Side-chain changes in a minibinder against a HicB-like antitoxin domain

The target is a HicB-like antitoxin domain-containing protein from Candidatus Roizmanbacteria, with this sequence: MLKRSEKVAQYDLTIKIEPQKDGGYLALCPEWSDCYAQGDTVDEAVLEITSVAQSLIDLYKEEGLEIPLKVKSKVNIANLFSIPIISTA

The starting design is a helical minibinder of 93 residues: SERERRLRALRKLLRLVLRVIKAESAEERLELLEEVLEEMGKAKDSPDIRRAKEMVEEVIEAVEEGASEEEFQRKAHDLLHHLMGMEQAVEAQ

Predicted starting complex, target first:
Amino acid sequence: MLKRSEKVAQYDLTIKIEPQKDGGYLALCPEWSDCYAQGDTVDEAVLEITSVAQSLIDLYKEEGLEIPLKVKSKVNIANLFSIPIISTA
Amino acid sequence: SERERRLRALRKLLRLVLRVIKAESAEERLELLEEVLEEMGKAKDSPDIRRAKEMVEEVIEAVEEGASEEEFQRKAHDLLHHLMGMEQAVEAQ
Repeated sequence: MLKRSEKVAQYDLTIKIEPQKDGGYLALCPEWSDCYAQGDTVDEAVLEITSVAQSLIDLYKEEGLEIPLKVKSKVNIANLFSIPIISTA
Repeated sequence: SERERRLRALRKLLRLVLRVIKAESAEERLELLEEVLEEMGKAKDSPDIRRAKEMVEEVIEAVEEGASEEEFQRKAHDLLHHLMGMEQAVEAQ
């Protein structure tokens, strides 16, 4: 008998980092236009888009919408990053 | 707690705005946007809330004027991200 427990899903967030004219960086997801963020450094932009992605995944799940990310844990390509986003909801 | 109540209210606004983004008709979008304004009206006045209300009005205007889907989506997403920023600020408190 299958257990009725909530499964933890891991998503690969493919991001692109673009330097901005006034300094700082834009992180965006080519597969998911809702998902973008800015930061003063590359590291900050990555942290911010990770937070945005988590919020969007939770919102999409609450609304029953399909998340346009691949569910995997493979390593990313240079200049495009995959960040594991874990959702318990 | 007060923090938890604010997060719940912001989450409700985020869900409503996402529904606006995904809706297929102007009529449905306008009905949902009215709910967004009503929910925002319960919030304490602040610069973030005033800006959010302005952004809602811009989205409403775009729908009423028959703006392109691209223009509508850009404005609706600007609103969504503004609200997410407010949520993140409350979480950091």

The site centres on a helical stretch of the target, where V52, L56, L59 and Y60 offer a largely hydrophobic surface, with S51 and S55 alongside. At one end sit the acidic E62 and E63 and the loop residue L65. The target's S33 and D34, in a loop, and Y36, on a strand, extend the site.

The binder meets this surface with helices 1 and 4. From helix 1, R11, L14 and L18 rest against the target's L59, R15 and R19 reach the glutamates, and K22 meets Y60. From helix 4, H77 and H81 face the target's D34, M84 covers V52 and L56, and E87 meets S55.

All structures and binding effects here come from computer modelling, and none has been measured. Each mutant is made from the best design so far, the incumbent, and is compared with it.

We begin with K22H/M84K, which scores far below the starting design. The binder's K22 ordinarily hydrogen-bonds to the target's Y60 and leans on L65, while M84 lies against the target's V52 and L56. The mutant cannot be placed reliably on the target. Histidine may be too short to replace lysine, and a charge at 84 may suit the hydrophobic patch poorly, but we cannot divide the blame.

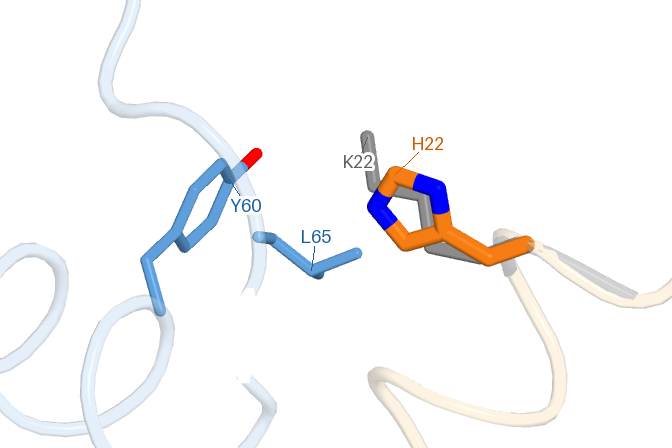
K22H is laid onto the earlier design's pose, with the old side chain gray, the new one orange and the target's Y60 and L65 blue. These views use one predicted model apiece and draw its polar contacts as dashes; the text follows the consensus of the predictions, so the two can differ.

L80F, in helix 4, is predicted to be harmful. Leucine only grazes the target's L56, whereas phenylalanine presses against both L56 and L59. Meanwhile the binder's R15 loses its packing against the target's E62. The larger ring may gain its contacts at the cost of the fit nearby.

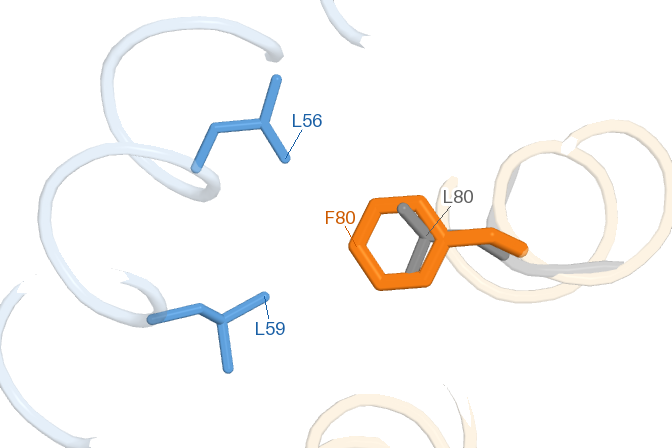
L80F is shown with the target's L56 and L59.

R11E/E87L is expected to hurt. The binder gives up R11's contact with the target's L59 and E87's hydrogen bond to S55, and neither replacement finds a lasting partner. The binder's L18 and K22 also come away from the target's L65. A new acid near an acidic surface could be responsible, as could the missing hydrogen bond.

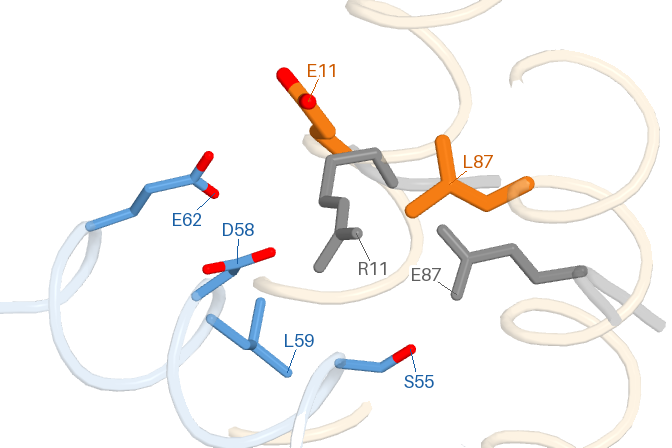
R11E/E87L appears beside the target's S55, D58, L59 and E62.

R15E/L80F is predicted to be severely damaging. In the incumbent, R15 on helix 1 forms salt bridges with the target's E62 and E63, but the mutant has no dependable bound arrangement. Since L80F alone costs less, the further loss probably comes from facing those glutamates with another negative charge.

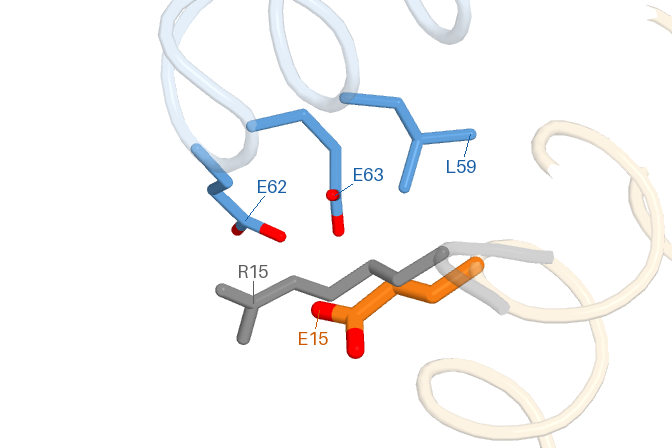
R15E is drawn with the target's L59, E62 and E63.

R19M, a turn further along helix 1, scores below the incumbent. Arginine lies against the target's E63 and pairs with its charge, while methionine hardly reaches it. A long, neutral side chain appears to be a poor substitute here.

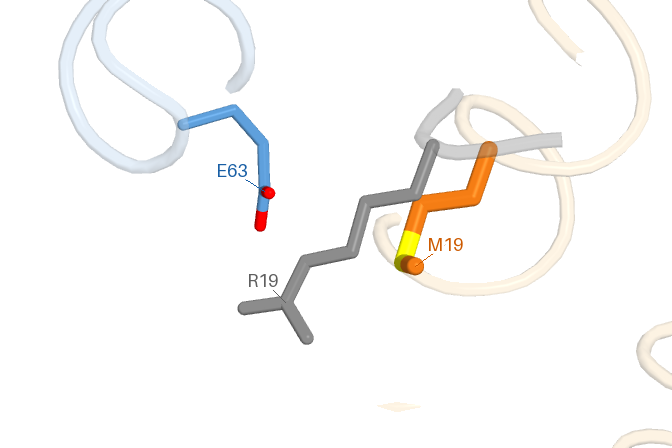
R19M is shown next to the target's E63.

R11Q is predicted to be harmless, scoring about level with the incumbent. Glutamine only brushes the target's L59, where arginine rests firmly, and the binder picks up packing from R15 to the target's E63 and from M84 to S55. Position 11 seems not to need a positive charge. With no clear gain, the change is not kept.

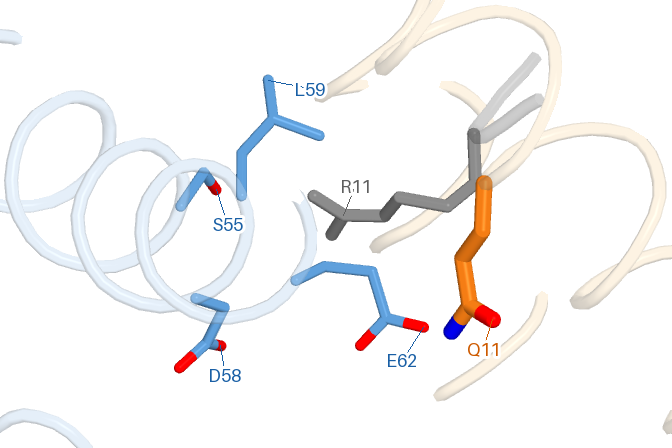
R11Q appears with the target's S55, D58, L59 and E62.

R15K/H81T is predicted to be tolerated, and the incumbent stays. Lysine holds on to the target's E62 but loses the salt bridge to E63. Threonine gives up H81's hydrogen bond to the backbone of the target's D34, along with its contacts with Y36 and V52, while the binder's M84 gains contact with S55. A positive charge at 15 may be enough, and H81 looks more replaceable than its contacts suggest, although the changes could offset each other.

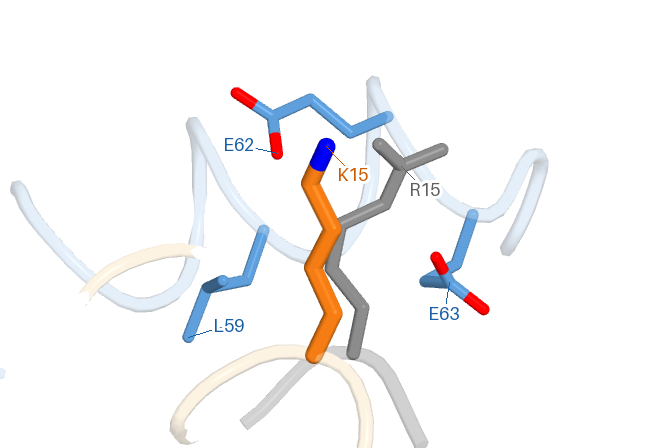
R15K is shown with the target's L59, E62 and E63.

M84I scores about the same as the incumbent and is not carried forward. The branched isoleucine sits against the target's S55 instead of V52 and L56, and the binder's R11 leaves the target's L59. Methionine's particular fit is apparently dispensable when another hydrophobic residue takes its place.

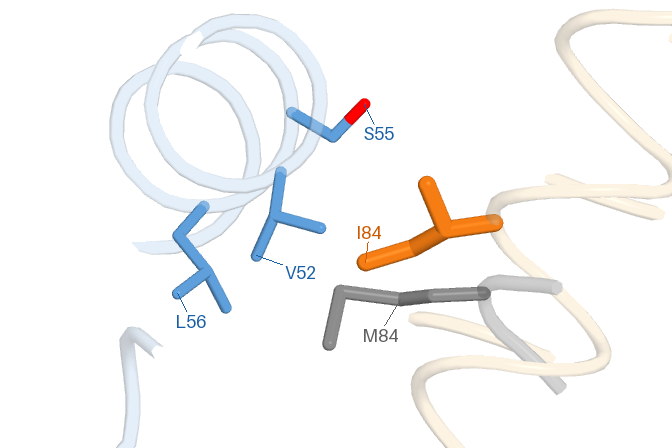
M84I is drawn beside the target's V52, S55 and L56.

R19K is expected to hurt. Like arginine, lysine lies against the target's E63 and forms a salt bridge with it, so the contacts do not explain the loss. Taken with R19M, this suggests that arginine's reach or its broad guanidinium group matters beyond charge alone.

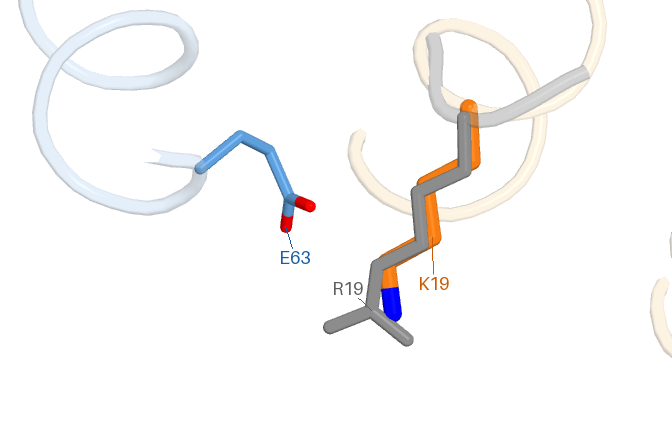
R19K appears next to the target's E63.

R15E/Q88V scores far below the incumbent. Before the change, the binder's R15 pairs with the target's E62 and E63, while Q88 on helix 4 merely skims the target's E48, S51 and V52. Afterwards there is no trustworthy complex to inspect. The charge reversal is the likelier cause, since both mutants carrying it fare so badly, but valine's share is unknown.

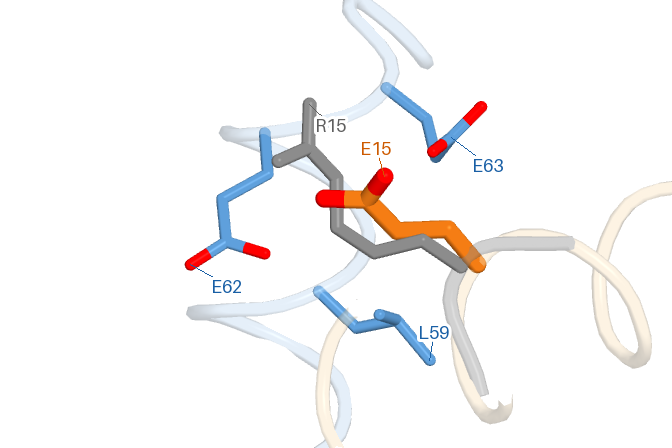
R15E is shown beside the target's L59, E62 and E63.

R15Q is predicted to be very harmful. Glutamine is polar but cannot make arginine's salt bridges to the target's E62 and E63, and the binder's placement becomes uncertain. This single change shows that position 15 can cause a large loss even without a repelling charge.

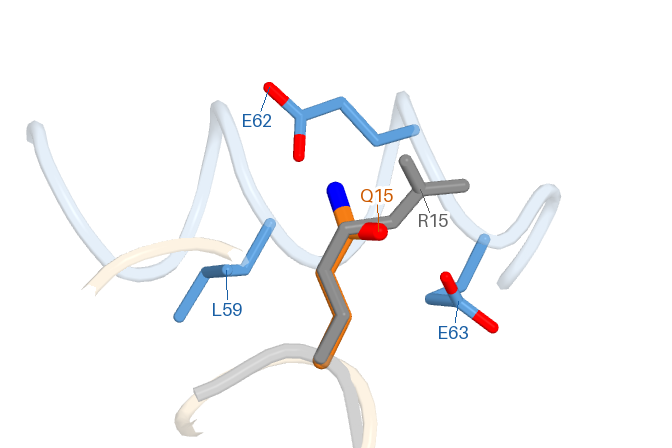
R15Q is laid onto the earlier design's pose, with the target's L59, E62 and E63.

L80Q is predicted to be damaging. Leucine's glancing contact with the target's L56 becomes an equally light touch on L56 and L59. An amide may be poorly accommodated beside those hydrophobic residues. As phenylalanine also loses here, position 80 seems to prefer a nonpolar side chain of moderate size.

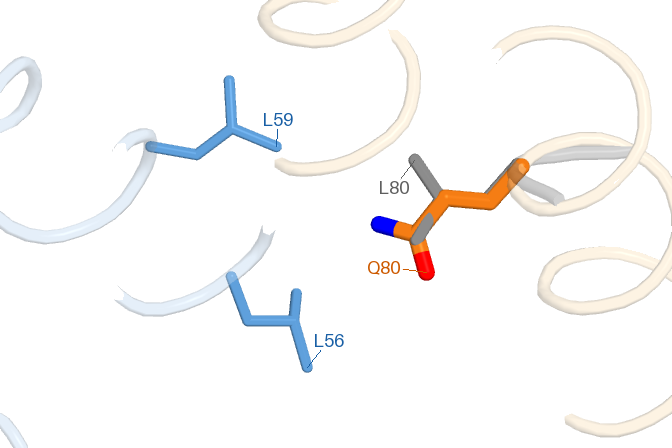
L80Q is shown with the target's L56 and L59, the old binder laid onto the new pose.

R15P scores below the incumbent. Proline touches the target's L59 and E63 but makes no salt bridges. The binder's R19 also lets go of E63, and its R11 of L59, perhaps because proline distorts helix 1. The loss fits a preference for positive charge at 15, though the contacts leave it unclear why proline costs less than glutamine.

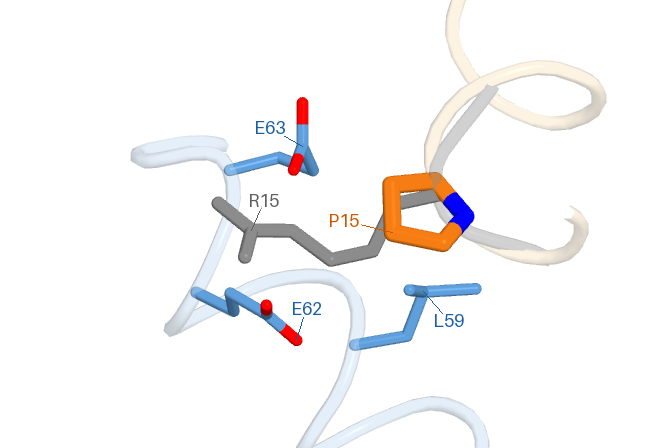
R15P appears with the target's L59, E62 and E63.

L16I/H77R is predicted to be advantageous and becomes the incumbent, so both changes go forward. Position 16, on helix 1, has no stable contact with the target before or after. On helix 4, histidine's hydrogen bond to the target's D34 gives way to a salt bridge, and arginine also lies along S33 and Y36. Its length and dependable charge plausibly suit this acidic loop, although this mutant alone cannot assign the credit.

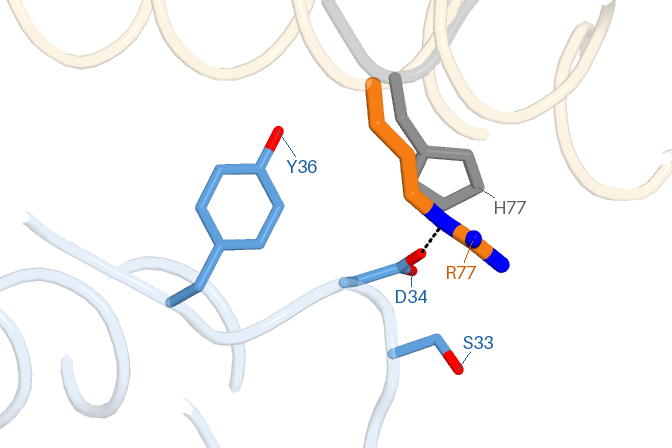
H77R is drawn with the target's S33, D34 and Y36.

E54R/R77H is predicted to be harmful relative to the new incumbent. Position 54, on the binder's helix 3, makes no lasting target contact with either side chain. Histidine at 77 returns to hydrogen bonding with the target's D34, giving up the salt bridge and the contacts with S33 and Y36. The binder still carries I16, so this points to R77 as the source of the earlier gain, provided E54R has little effect of its own.

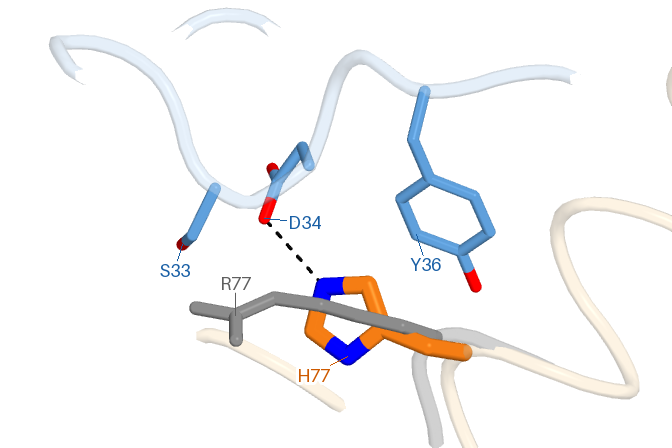
R77H is shown with the target's S33, D34 and Y36.

R11H is expected to help, and this mutant takes over as the incumbent. Just before the change, the binder's R11 rests on the target's L59 and also forms a salt bridge with E62. Histidine keeps the L59 contact, settles against E62 and hydrogen-bonds to it. Recall that glutamine is harmless here in the starting design: the benefit probably comes from the fit of a compact polar ring, with charge mattering less.

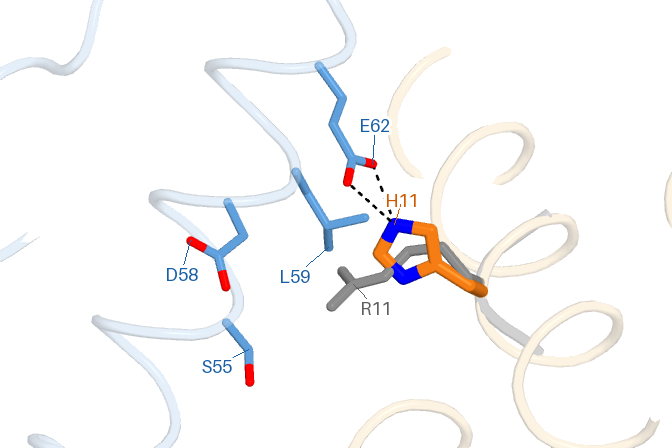
R11H appears beside the target's S55, D58, L59 and E62.

R77H/Q88L scores below this incumbent. The binder's R77 by now also makes a backbone hydrogen bond with the target's Y36, and histidine retreats to contacts with D34 alone, without the salt bridge. At binder position 88, a hydrogen bond to the target's S51 is traded for simple packing. Either could contribute, though the result matches the earlier loss with R77H.

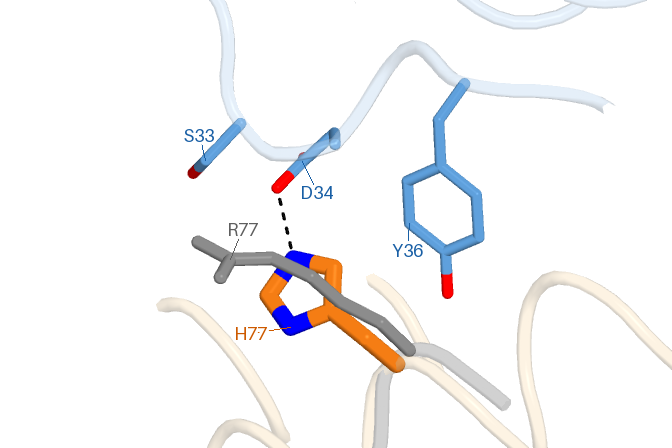
R77H is drawn beside the target's S33, D34 and Y36.

E2Q/Q88L is predicted to be tolerated, with no clear gain, so neither change is kept. Position 2, at the start of helix 1, has no persistent target contact in either form. Leucine at 88 loses the hydrogen bond to the target's S51 and only grazes S51 and S55. That bond therefore seems to be worth little, which strengthens the case against R77H in the previous mutant.

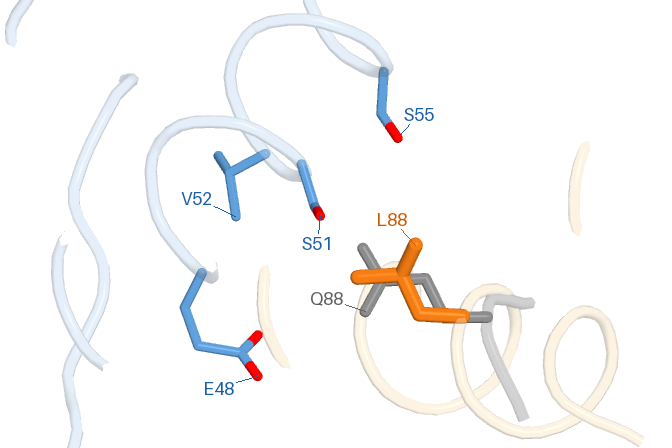
Q88L is shown with the target's E48, S51, V52 and S55.

The best design overall is R11H/L16I/H77R, which scores far above the start and has a confidently modelled interface. Its sequence is: SERERRLRALHKLLRIVLRVIKAESAEERLELLEEVLEEMGKAKDSPDIRRAKEMVEEVIEAVEEGASEEEFQRKARDLLHHLMGMEQAVEAQ

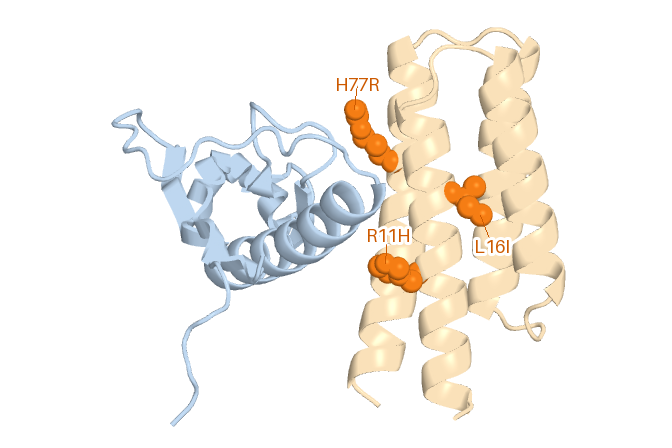
The whole final complex has the target in pale blue and the binder in pale orange, with the side chains from R11H/L16I/H77R as orange spheres.

So what does this target want? The predictions favor a hydrophobic centre with positive side chains facing the acids around it. The binder's L14, L18 and M84 cover the target's hydrophobic surface, and K22 reaches Y60 and L65 and, in the final model, pairs with D34. Of these binder positions only 84 is tested alone, and it accepts isoleucine. Nearby, position 80 does better with leucine than with a bulkier or more polar residue, while 81 and 88 appear more forgiving.

Around that centre, the predictions favor arginine or lysine at binder position 15 for the target's E62 and E63, arginine specifically at 19 for E63, arginine at 77 for D34 and its neighbours, and histidine at 11 against L59 and E62. They caution against pairing a shorter residue at 22 with a charge at 84, or an acid at 11 with leucine at 87. Most consistently, they argue against taking away the positive charge at position 15.